# Shaping a minibinder for an aldehyde-activating protein

Our target is an aldehyde-activating protein from the Sphingomonadaceae, or possibly one domain of it. The site is a patch of strands edged by loops and a short helical stretch. It mixes hydrophobic and charged side chains and includes a proline-rich tail.

The target sequence: MPAPYTGSCQCGAVKAIISGEPIAVRQCWCRQCQKLTGGPATANAMFLLKDIEMTGELVDSGYTAASGNAYRQLRCASCGNPVMGDSSGRPHARIIRLGFLDEGHGLKPTAAIWLSEAPDWAEVAEGVERFEGQPPPPPQAVG

We start from this 63-residue, three-helix minibinder: DLEEEKYKNATAMLFYLLEEFRENGFLSEQNRKDLKEVVEILKKNGDDGFTASELERIAKRMQ

Predicted starting complex, target first:
């Protein structure tokens, strides 16, 4: 589905309109993402910050990784609905949770990362590229 | 580290090019050259970066 995309949290206090297409769409199966969702991976779309118009109050439950990058996990201040994340290493982008977007957006992950941490019941759709951790340097001539 | 600096610069350039394309609807001839160079650099080292498939999709969109 082409832009614009709309989203809102469960309680309606946080709302967004996104006027551009995502840069990347991924699942993340790391343990932190599983704790954020309460079960499976997060599903995420990266957008340019300048394409996002967002209102409503957010709270941050982020952390600083061993790399030194600060990661934010932003959720609705009223209902706790996960909304987006970011990294200090990519200040011009935001990682929108697909579940925050209104139904019918049509975005689908093309990669799944941190599968080494996924539970044994996890399933990843055919055609989705699989990574045990963060994407490694690309191998030569991958089909 | 020289290699680390190279990839940070390429990442910054990629986002600059994305914003230029978003603003203008096209890339200049020089920016198309920059995009090709940036994609090749980032494909060789994606240590917390984009996959090769993601980079190919990004570049194709800005053609």
């Amino acid at each position: 589905m082409p832009a614009p995309y709309t989203g809102s949290c469960q309680c309606g206090a946080v709302k967004a309109i996104i006027s551009g297409e995502p840069i990347a769409v991924r699942q993340c199966w790391c343990r932190q993402c599983q704790k954020l969702t309460g079960g499976p991976a997060t599903a995420n779309a990266m957008f340019l910050l300048k394409d996002i118009e967002m209102t409503g109050e957010l709270v941050d439950s982020g952390y600083t990784a061993a790399s030194g990058n600060a990661y934010r996990q932003l959720r609705c201040a009223s209902c706790g609905n996960p909304v987006m994340g970011d990294s200090s290493g990519r200040p011009h982008a935001r990682i929108i949770r697909l579940g925050f977007l209104d139904e019918g957006h049509g975005l689908k992950p093309t990669a799944a990362i941190w599968l080494s941490e996924a539970p044994d019941w996890a399933e990843v759709a055919e055609g989705v590229e699989r990574f045990e951790g963060q994407p490694p340097p690309p191998p030569q001539a991958v089909g | 580290d020289l290699e680390e600096e190279k990839y940070k610069n390429a990442t910054a350039m990629l986002f600059y090019l994305l914003e230029e394309f978003r603003e203008n609807g096209f890339l200049s001839e020089q920016n198309r050259k920059d995009l090709k160079e940036v994609v090749e650099i980032l494909k060789k080292n994606g240590d917390d970066g984009f996959t090769a498939s993601e980079l190919e999709r990004i570049a194709k969109r800005m053609q």

The binder meets the site with helix 1, helix 3 and the loop leading into helix 3. All the structures here are models, so every effect on binding is a prediction, not a measurement. We compare each variant with the template, meaning the best design so far.

## R22F+K44Q+E54K

In helix 1, binder R22 hydrogen-bonds to target S19, lies against L48 and forms a salt bridge with D51. K44, in helix 2, grazes the target's tail. E54, in helix 3, rests on target A24 and pairs with R26.

This variant is predicted to bind far worse, and has no reliable docked position. It removes both salt bridges and puts a positive charge near target R26. Those are plausible causes, but we cannot separate the mutations.

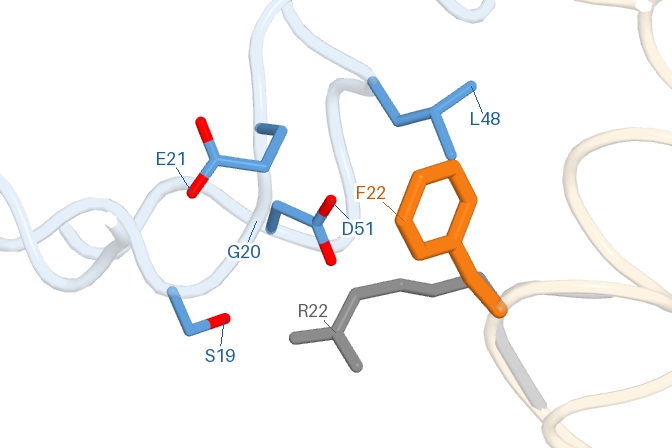
R22F near target S19, L48 and D51, with the old side chain gray, the new one orange and target residues blue. In every panel, a dashed line is a polar contact in that particular model; the discussion ignores those that don't recur across predictions.

## L18I

Binder L18, in helix 1, sits against the target's hydrophobic I23 and L48.

Predicted affinity falls sharply, and the model cannot place the binder with confidence. Isoleucine is just as greasy, but it branches closer to the backbone and suits helices less well. Shape probably matters here.

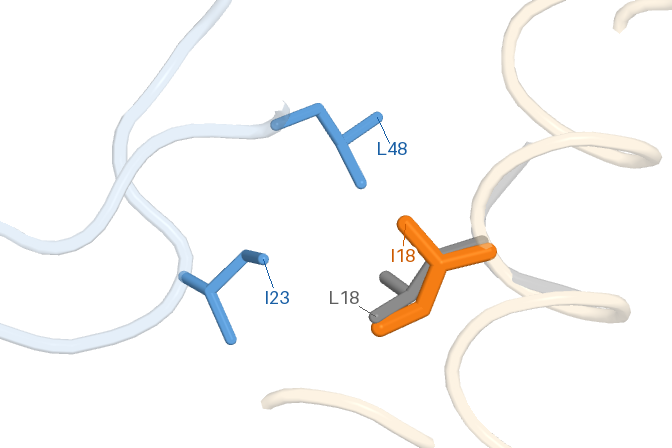
L18I beside target I23 and L48.

## E23D+D47L+E54D

Binder E23, in helix 1, brushes target K50, while loop residue D47 makes no lasting contact. E54 holds the salt bridge to target R26.

Together, these mutations are expected to reduce affinity greatly, and no dependable complex emerges. Aspartate at 54 may be too short to reach R26, though leucine could also disturb the loop.

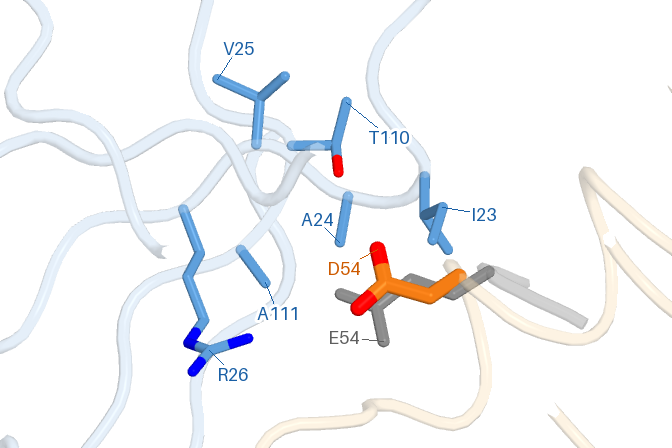
E54D near target A24 and R26.

## L42F

Binder L42 lies in helix 2 and has no regular contact with the target.

The variant is predicted to bind much worse, with its placement uncertain. Interface contacts don't explain this. Perhaps the larger ring disrupts the packing of the binder's own helices.

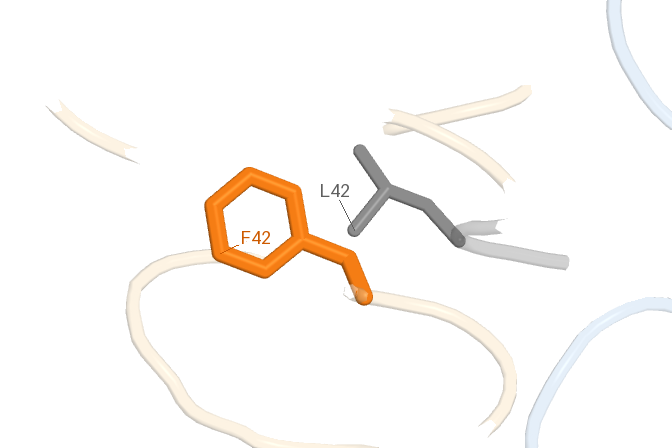
L42F, with no target residue close enough to draw.

## R22S

Now we change binder R22 alone, the long side chain that touches target S19, L48 and D51.

Predicted affinity rises, and this becomes the template. Serine gives up the salt bridge and the S19 contacts but hydrogen-bonds to target K50 and D51. Binder F15 also loses touch with target R90. A small hydroxyl may fit this charged pair better, without bringing another positive charge near K50.

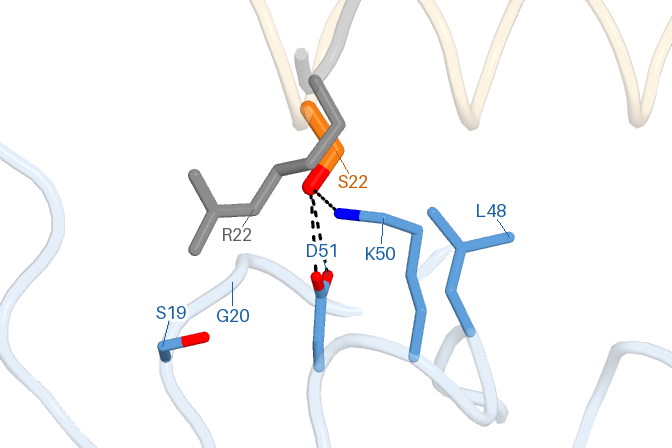
R22S among target S19, L48, K50 and D51.

## T11E+S53R

Binder T11, in helix 1, has no persistent partner on the target. S53, in helix 3, hydrogen-bonds to target E129.

The pair is expected to enhance affinity, so we carry both forward. E11 forms a salt bridge with target R90. R53 forms one with E129 and hydrogen-bonds to the backbone of G127. Elsewhere, binder D48 gains contact with target Q134, and binder R57 lets go of target T110. Matching charges probably helps, though we cannot say which mutation contributes more.

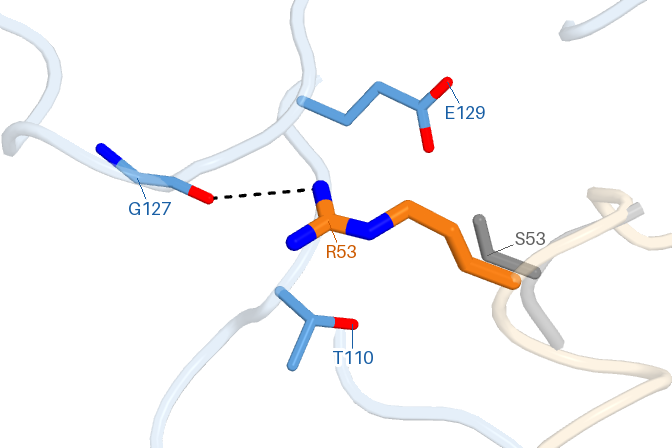
S53R near target G127 and E129.

## G46A+D48T+T51S

These all lie in the binder's loop. G46 skims the target's tail, D48 makes a backbone hydrogen bond to R90 and touches Q134, and T51 nestles against F131 and P135.

Predicted affinity drops steeply. A46 has no steady partner, and T48 only grazes R90. S51 keeps F131 and gains a hydrogen bond to E129, but loses P135. Replacing a flexible glycine or the aspartate may reshape the loop.

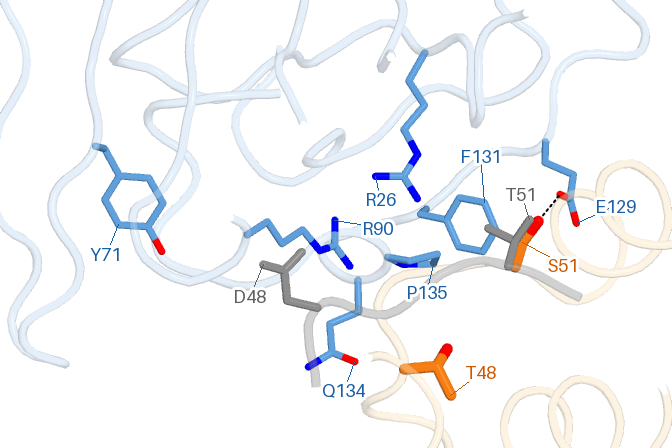
T51S and D48T near target R90, E129, F131 and P135.

## N45Y+T51S+R57S

Binder N45, in the loop, lightly touches target P137. T51 rests on F131 and P135, and R57, in helix 3, now has no firm contact.

Predicted affinity is essentially unchanged, so we keep the template. Y45 brushes P136, S51 retains F131, and S57 stays unengaged. Since serine at 51 is tolerated here, the previous loss more likely involves G46A or D48T.

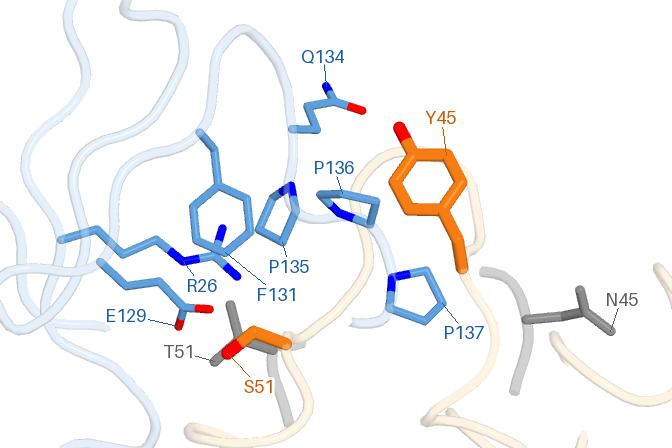
T51S and N45Y near target F131, P135, P136 and P137.

## N45Y+D48F

Again we replace binder N45, at the fringe of P137, this time with D48, which contacts target R90 and Q134.

This variant is predicted to bind worse. Y45 finds no partner, and F48 lies along target P137, P138 and P139, without the hydrogen bond to R90. N45Y was tolerated a moment ago, so D48F is the likelier cause. Aromatic rings often suit prolines, but that seems a poor trade for the hold on R90.

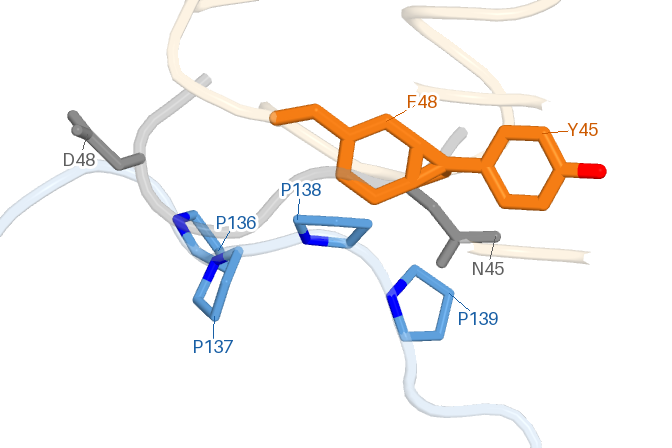
D48F and N45Y beside target P136 to P139.

## K8G+K44R

Binder K8, in helix 1, does not engage the target, and K44 only skims P137 and P138.

We see no real change in predicted affinity, and the template stays. Neither new residue makes a lasting contact. Binder G49 gains a backbone hydrogen bond to target P135, while binder R53 loses some packing with E129. Both lysines appear peripheral.

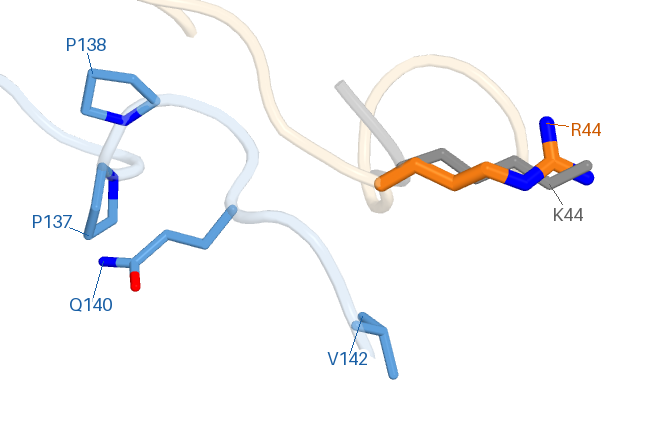
K44R near target P137 and P138.

## E20K+E23D+K60R

Binder E20, in helix 1, and K60, in helix 3, have no stable target contacts. In the current template, E23 forms a salt bridge with target K50.

The combination is predicted to bind better and becomes our template. D23 keeps the salt bridge, while K20 and R60 remain unengaged, so the contacts don't explain the gain. We do learn that E23D can be accommodated, which points toward D47L or E54D in the earlier triple.

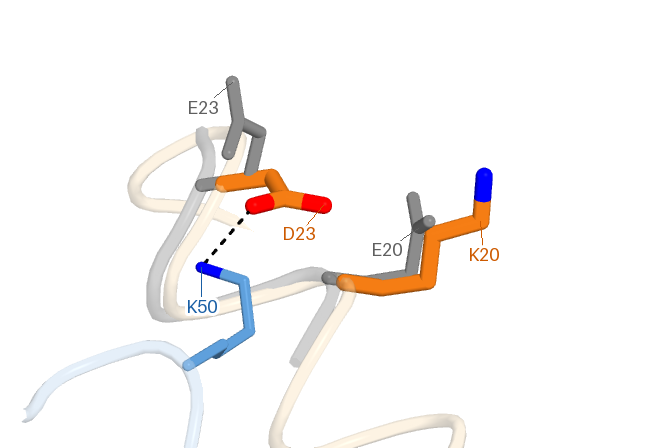
E23D and E20K near target K50.

## E19D

Binder E19, in helix 1, lies across target L48 and K50.

Shortening it is expected to reduce affinity. D19 gains a salt bridge with K50 but loses L48, and binder S22 loses its hydrogen bond to K50. Glutamate's extra carbon probably provides packing that the new charge pair cannot replace.

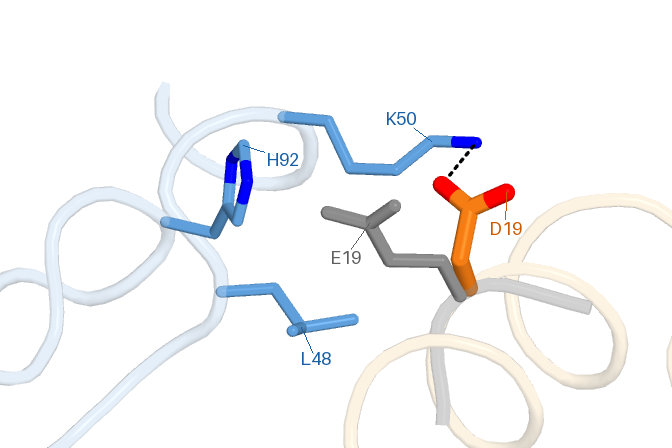
E19D near target L48, K50 and H92.

## E19Q+D47Q+G49D

Here we change binder E19, against target L48 and K50, along with two loop residues. D47 now grazes the tail, and G49 hydrogen-bonds through its backbone to target R26.

Predicted affinity falls a long way, with no trustworthy binding geometry. Glycine may permit a backbone shape that aspartate cannot easily adopt, but losing the charges at 19 and 47 could also matter.

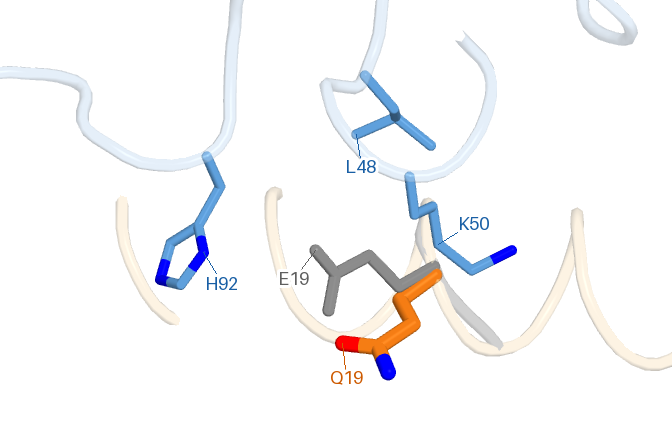
E19Q near target L48, K50 and H92.

## T51R

Binder T51 is the small loop residue tucked against target F131 and P135.

With arginine, the design is predicted to bind far worse. It docks differently, with R51 hydrogen-bonding to the backbone of target L49, K50 and I52. The original spot seems to take threonine or serine but not a long, charged side chain.

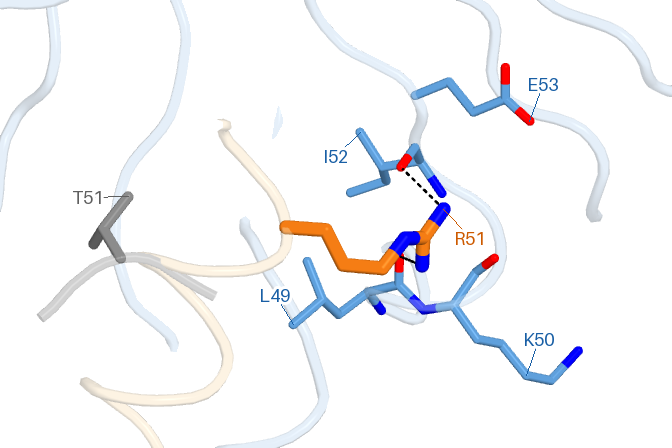
T51R with target L49, K50, I52 and E53.

## Y7I

Binder Y7, in helix 1, makes no sustained contact with the target.

The mutation is expected to reduce affinity substantially. I7 is equally unengaged, but binder D48 loses target Q134, and binder R61 loses target E21. The effect looks indirect, and tyrosine may help hold the binder in shape.

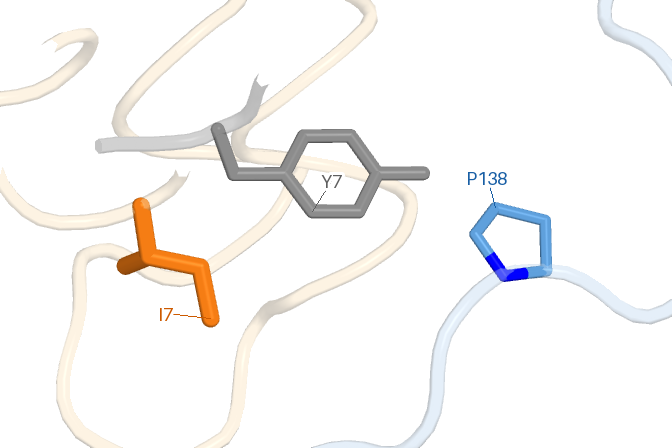
Y7I near target P138.

## D23Q

Binder D23 forms a salt bridge with target K50.

Predicted affinity falls. Neutral Q23 only brushes the lysine. Both glutamate and aspartate can make this bridge, so the negative charge is probably what counts.

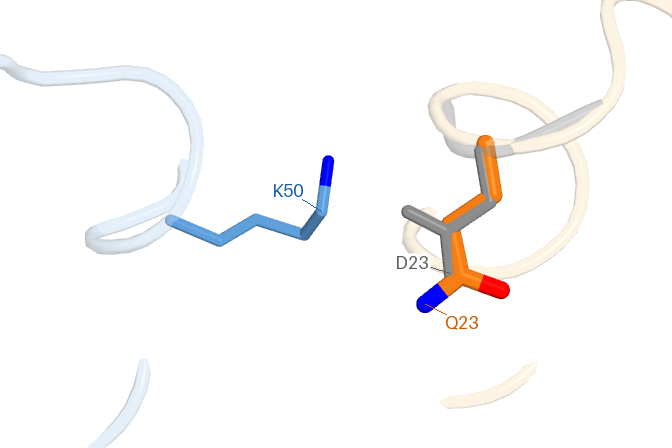
D23Q beside target K50.

## What this target wants

The best design carries T11E+E20K+R22S+E23D+S53R+K60R. It is predicted to bind far better than the start, with a confidently modeled interface.

Its sequence: DLEEEKYKNAEAMLFYLLEKFSDNGFLSEQNRKDLKEVVEILKKNGDDGFTARELERIARRMQ

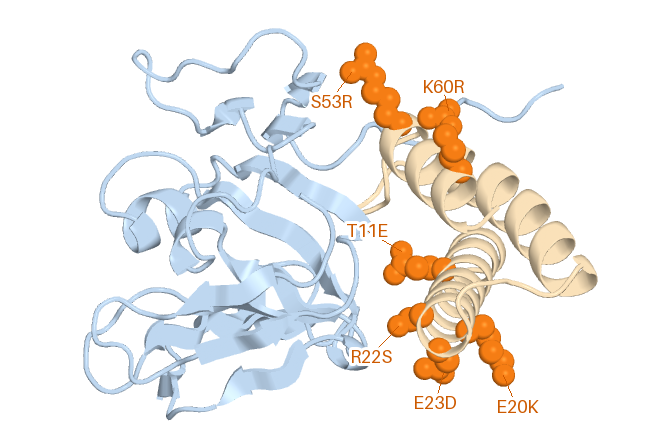
The final complex, with the target pale blue, the binder pale orange and side chains that differ from the start as orange spheres.

The predictions favor a hydrophobic center, where binder F15, L18, F50 and I58 gather around target I23, M46 and L48. Of these, only position 18 was varied, and it prefers leucine to isoleucine.

Around that center, they favor complementary charges: binder E11 and D48 for target R90, an acid at 23 for K50, E54 for R26, and R53 for E129. Binder position 22 does best with a small serine that reaches target K50 and D51, and position 19 with a glutamate long enough to cover L48.

In the binder's loop, the models favor keeping G46, D48 and G49, although these were only changed alongside other mutations, and a small residue at 51. They argue against bulk at 51, against neutralizing 23, and against trading the bond to target R90 for contact with the prolines. They also favor leaving binder Y7 and L42 alone, since even residues with no steady hold on the target can matter greatly to predicted binding.